A binder for Rpo5, a DNA-directed RNA polymerase subunit from the DPANN group of archaea, faced two kinds of chemistry side by side. Part of the site was a helix bearing exposed leucine and isoleucine. Beside it, strands and loops offered arginine, asparagine and aspartate, whose polar groups are costly to take out of water.

The target sequence: MEVLIKLLEHDLIPKHEILTPEGAEAVLKKYGVTRELMPQIKEKDPAIEEMKAKPGDIIKITRNNPVTGKSYYYRVVIEG

The starting design, a helical minibinder of 76 residues: SERAVKEFIYAVNYALDAIEAGNEKKAEKYLRQMARAGKKMSRNELRELIKALKKILKFYGSDGEEVKKALEKLLQ

Modelled complex:
Amino acid sequence: MEVLIKLLEHDLIPKHEILTPEGAEAVLKKYGVTRELMPQIKEKDPAIEEMKAKPGDIIKITRNNPVTGKSYYYRVVIEG
Amino acid sequence: SERAVKEFIYAVNYALDAIEAGNEKKAEKYLRQMARAGKKMSRNELRELIKALKKILKFYGSDGEEVKKALEKLLQ
């Protein structure tokens, strides 16, 4: 069980990071979307609350996918 | 069994991936797979694994709530 729990931690814990303004613009350009079209995450969401993100910031979420390796998802921070 | 535990872990991973991607139907499919695998596990294995998963789900915030509810239902 201990070995399997360590596999959980390796495979399941996502990484959250606030993109720089330059990184955020690169993501918007790459995917051809505006912030209004992006999925949202509240600034007080427990996943990012300690990061002190501000509305308008873009959060990059990195996950391990057991088939394709790492996967990236993006959210725009909103009030709440 | 170890096989059932591995199947459970894979189903959870795919469910979380689907949730993060916004694919509700795919998430529901993998949560059903998770439940099926969990029924093959001993009660002690299931409790231990769910305890570990709840800690990990805190990193998902609101995205983890659907999985947390499914895990709690499985213990009932």

All structures were computed models, and the effects on binding were predicted from them rather than measured.

The first swap, Y14M on binder helix 1, replaced a tyrosine that lay against target P66 and V67. This variant was predicted to bind far better and became the working design. Methionine met target T68 instead, while binder I9 gained contact with target L4, and binder L16 with target R63. A flexible chain may have let the helix settle where the ring had not.

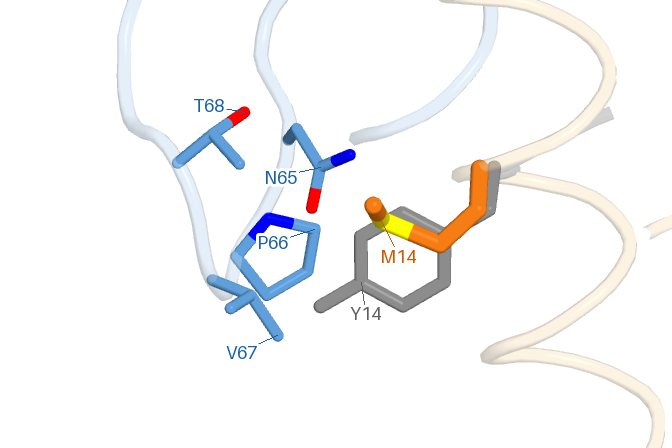
Y14M near target N65, P66, V67 and T68, with the old side chain gray, the new one orange and target residues blue. In every panel, a dashed line is a polar contact in that particular model; a bond that most other predictions lack is treated as absent in the text.

E45D shortened a helix 3 glutamate that touched target M1. The variant was a keeper, with better predicted binding. The aspartate still touched M1, and binder D17 lost contacts with target N65 and T68, so the contacts did not explain the gain.

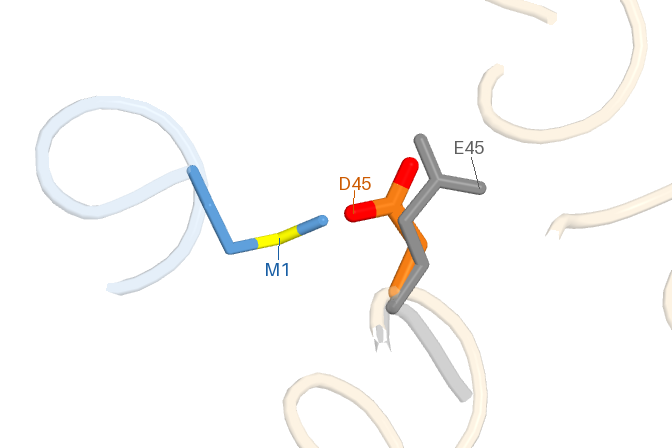
E45D beside target M1.

F59R put a charge on helix 3 where phenylalanine had covered target I13 and P14. It made for a far worse predicted binder. Arginine reached only I13, and binder Y60 lost its hydrogen bond to the target L12 backbone. This nonpolar patch probably suited a ring better than a charged group.

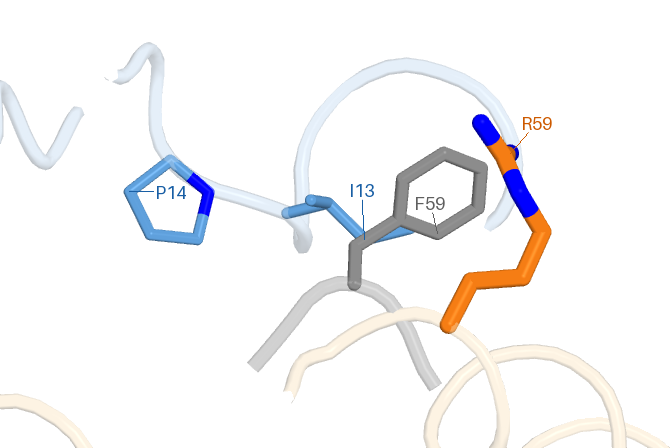
F59R beside target I13 and P14.

L16Q exchanged a helix 1 leucine, resting on target R63, for an amide. The modelled complex held far less tightly than that of the working design. Glutamine still met R63, while binder A21 lost contact with target Y73, a small change that hardly accounted for so large a drop.

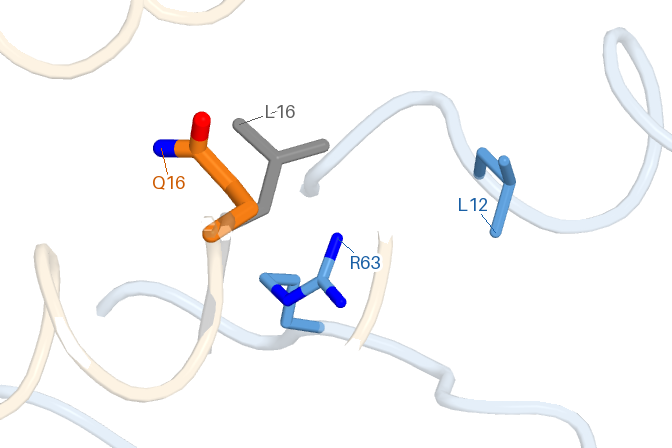
L16Q near target L12 and R63.

Y60K removed a helix 3 tyrosine that leaned on target P14 and R63 and hydrogen-bonded to both R63 and the target L12 backbone. The variant was expected to bind far worse. It could not be placed reliably on the target; presumably lysine could not stand in for both ring and hydroxyl.

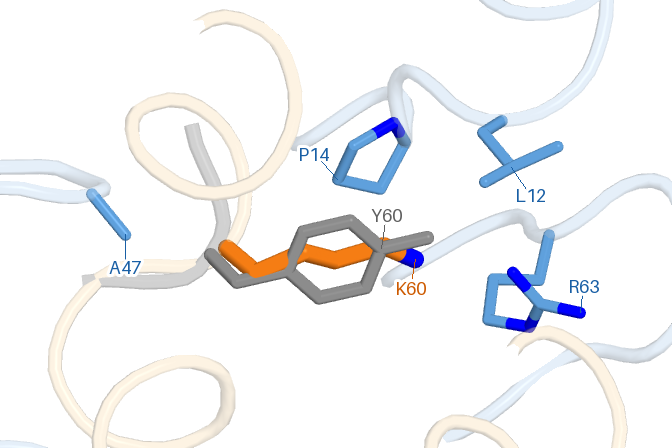
Y60K, with the variant laid onto the earlier design's pose, near target L12, P14, A47 and R63.

I56Y enlarged a helix 3 residue nestled among target L8, E9, L12 and I13. This variant was dropped, with far worse computed binding. Tyrosine formed a hydrogen bond to E9 but lost L8, suggesting that a polar contact was poor compensation for a close aliphatic fit.

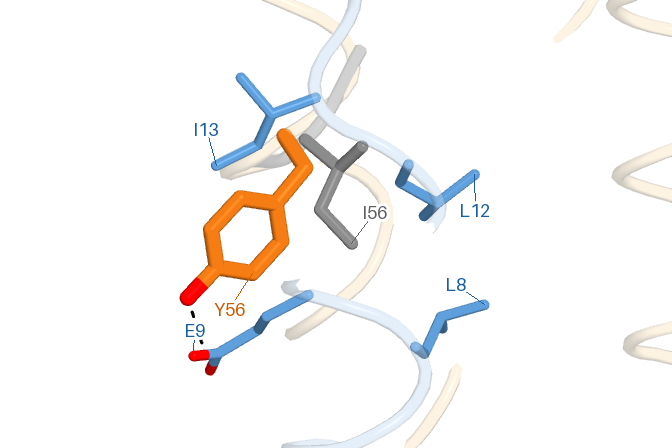
I56Y among target L8, E9, L12 and I13.

D63W, on helix 4, replaced an aspartate that formed a salt bridge with target R75. The swap made for a much poorer binder in the prediction. Tryptophan lay against R75, but the charge pairing was gone, which was the likely cost.

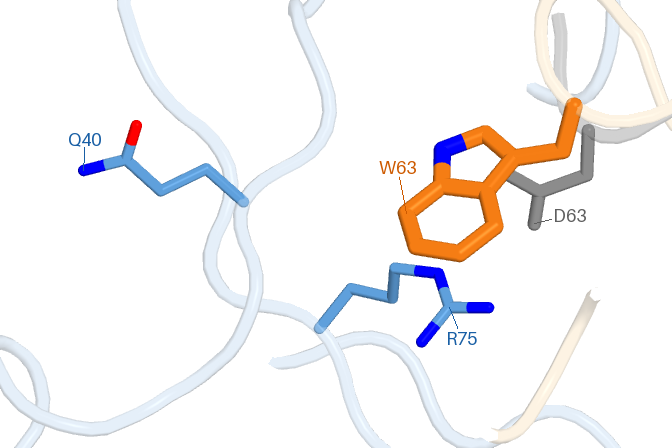
D63W near target Q40 and R75.

I56L moved just a methyl branch in the side chain that touched target L8, E9, L12 and I13. The complex was predicted to be far weaker than the working design's. Leucine retained only L12 and I13. Since tyrosine had also lost L8, the position appeared to need isoleucine's shape as well as its hydrophobicity.

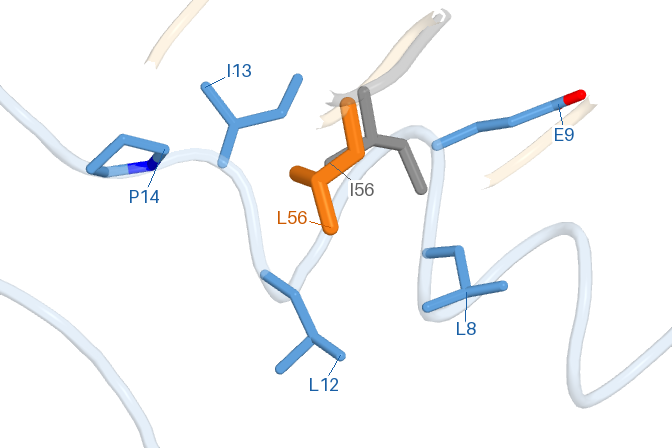
I56L among target L8, E9, L12, I13 and P14.

S62Y replaced a helix 4 serine that hydrogen-bonded to target D45 through both backbone and side chain. The variant bound far worse in the model. Its position on the target was too uncertain to assign contacts, though a bulky ring plausibly prevented the close approach that serine allowed.

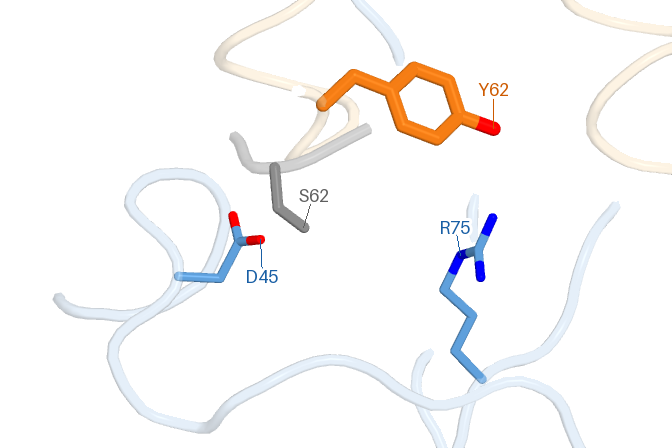
S62Y near target D45 and R75.

L16F put an aromatic ring in place of the leucine against target R63. The variant was set aside, as its predicted binding was worse. Phenylalanine kept R63 and added target L12, so the contacts offered no clear reason for the loss.

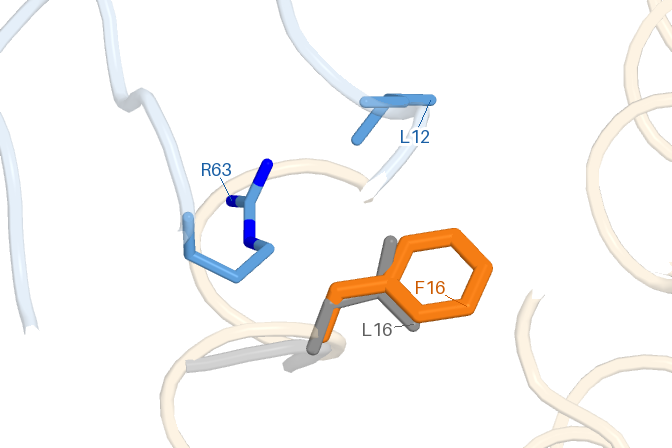
L16F beside target L12 and R63.

D17P replaced a helix 1 aspartate that paired with the charge of target R63 and hydrogen-bonded to target N65. This made for a far worse computed binder. No dependable arrangement of the complex emerged. Proline lacks both the carboxylate and the backbone NH that a helix uses, and either loss could have mattered.

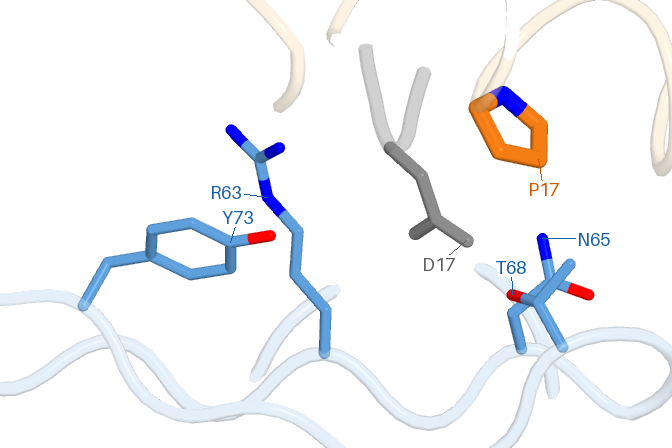
D17P near target R63, N65, T68 and Y73.

N13H changed a helix 1 asparagine that touched target N65 and hydrogen-bonded to target R63 through backbone and side chain. The modelled complex was about as tight as before, and the working design kept asparagine. Histidine preserved those interactions, bonded to the target N64 backbone and reached target D11, L12 and P66. The broader footprint brought no evident benefit.

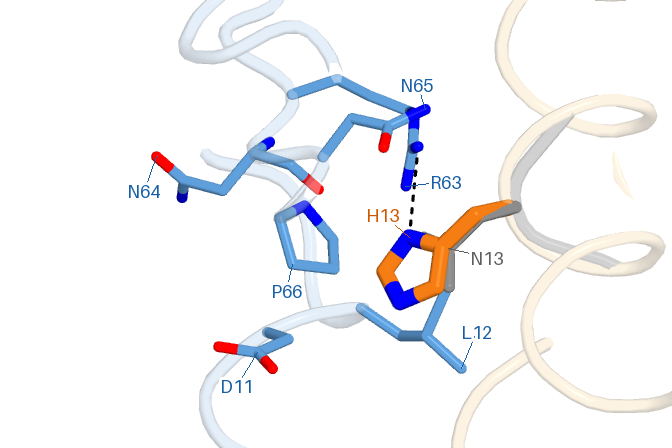
N13H among target D11, L12, R63, N64, N65 and P66.

E20L removed the charge from a helix 1 residue that touched target Y73 and held target R75 by a salt bridge and a backbone hydrogen bond. The variant was predicted to bind better, and the swap joined Y14M and E45D in the working design. Leucine kept the backbone bond and spread across target I61, R63 and Y73. Burying this surface probably outweighed the lost salt bridge, especially as binder D63 still paired with R75.

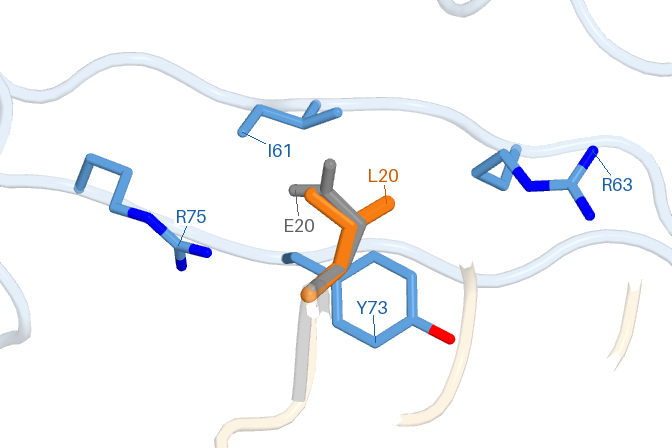
E20L among target I61, R63, Y73 and R75.

N13D placed a charge where asparagine hydrogen-bonded to target R63 and now touched target P66. The variant was discarded, with far worse expected binding. Aspartate formed a salt bridge with R63 and traded P66 for target L12, while binder D17 switched its hydrogen bond from target N65 to Y73. A second carboxylate one turn from D17 may have unsettled the polar network.

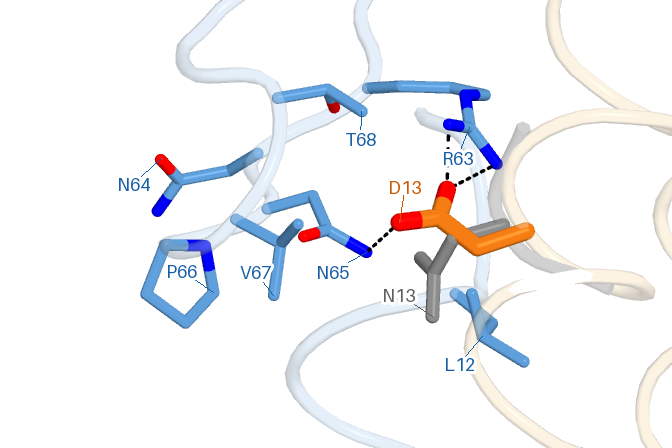
N13D near target L12, R63, N65 and P66.

L16E replaced a leucine that by now only grazed target L12 and R63. It left predicted binding essentially unchanged and was not carried forward. Glutamate rested on L12. Glutamine and phenylalanine had been tested before E20L, so the position may have mattered less once binder L20 covered R63.

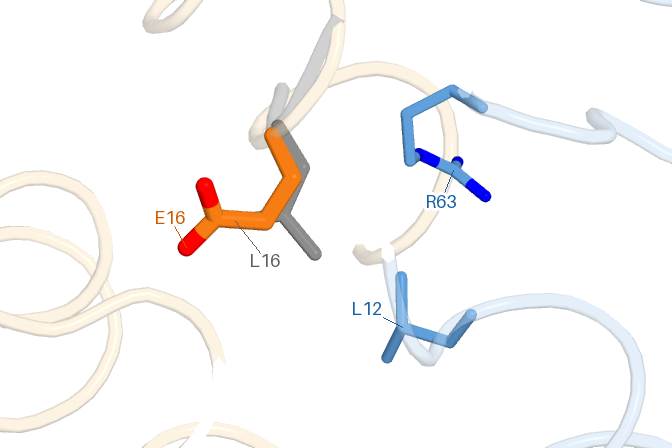
L16E beside target L12 and R63.

V5I added a carbon to a helix 1 valine that scarcely reached target L4. The complex was computed to hold about as tightly as that of the working design, which kept valine. Isoleucine made equally faint contact, as might be expected at the rim of an interface.

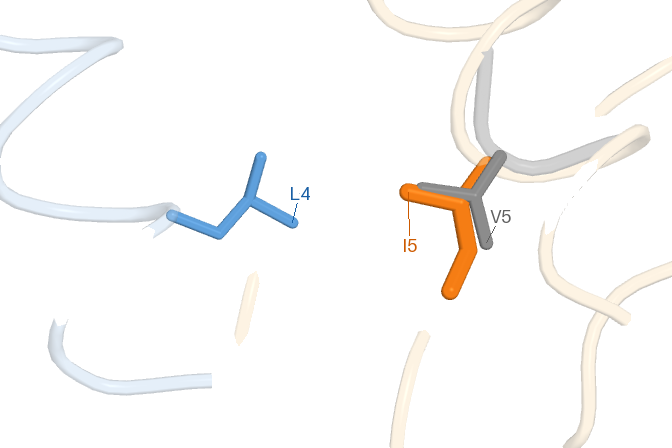
V5I beside target L4.

Y60K was tried again, now alongside binder L20. Here the tyrosine lay against target L12, P14 and R63, with the same hydrogen bonds as before. The variant was predicted to bind far worse. Lysine bonded to the L12 backbone and touched target L12, I13 and P14, but its positive charge sat close to R63, probably turning a hydrogen bond into a repulsion.

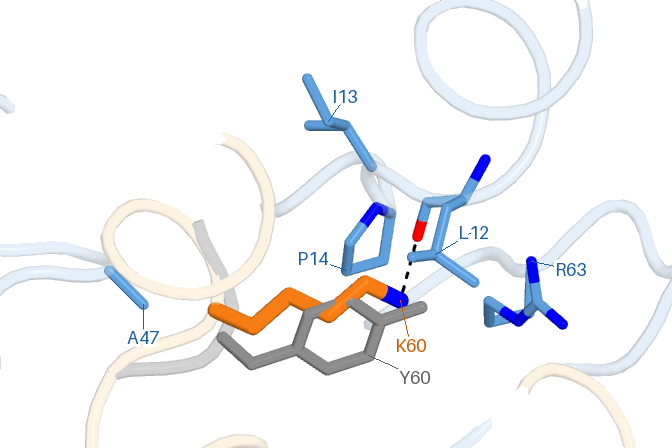
Y60K among target L12, I13, P14, A47 and R63.

G61Y added a ring to a binder loop glycine that only skimmed target D45, P46 and A47. The variant was passed over, with worse predicted binding. Tyrosine touched target L12 and P14 and bonded to the L12 backbone, and binder F59 shifted from target I13 toward P46 and A47. Binder L20 lost target I61, and binder I56 lost target L8, so the new contacts seemed to come at the expense of established ones.

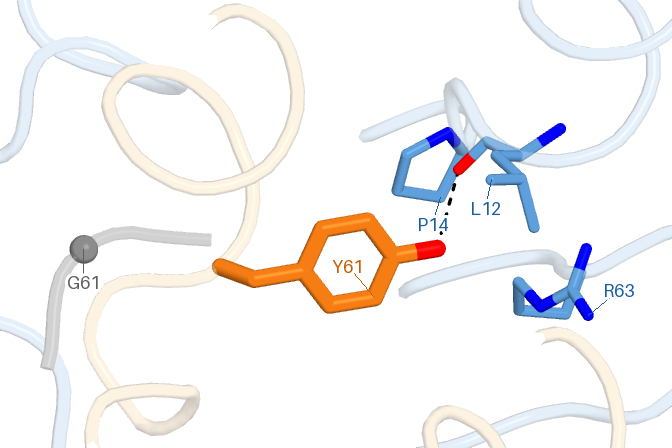
G61Y, with the old binder laid onto the new pose, near target L12, P14 and R63.

The best design overall carried Y14M, E45D and E20L. It was predicted to bind far better than the start, and its interface was modelled with confidence.

Its sequence: SERAVKEFIYAVNMALDAILAGNEKKAEKYLRQMARAGKKMSRNDLRELIKALKKILKFYGSDGEEVKKALEKLLQ

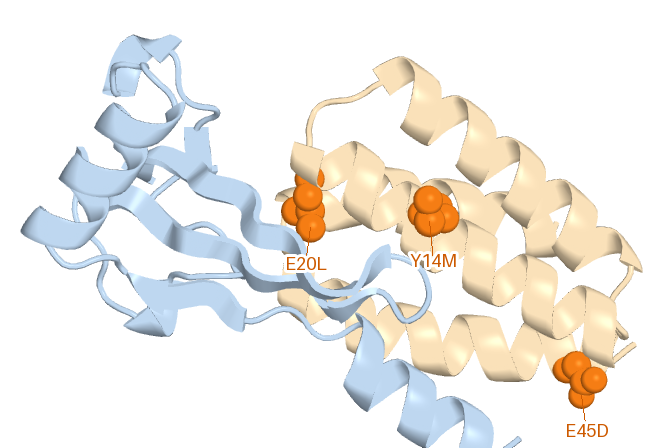
The whole final complex, with the target pale blue, the binder pale orange and the side chains changed by Y14M, E45D and E20L as orange spheres.

The predictions favored a binder that met each part of the site in kind. Over target L8, L12, I13 and P14, they favored closely fitted nonpolar side chains: isoleucine at binder position 56 and phenylalanine at 59. Binder Y60 linked this patch to target R63, which was also served by aspartate at 17 and by asparagine or histidine at 13. A small serine at 62 suited target D45, and aspartate at 63 suited target R75. The preferred replacements were flexible methionine at 14, nonpolar leucine at 20 and, for unclear reasons, the shorter acid at 45.

The predictions disfavored positive charge at binder positions 59 and 60, an extra acid at 13, proline at 17, a change of shape at 56, and large rings at 61 through 63. Leucine remained the safe choice at 16, where tolerance seemed to depend on its neighbors. Added contacts alone were a poor guide to predicted binding.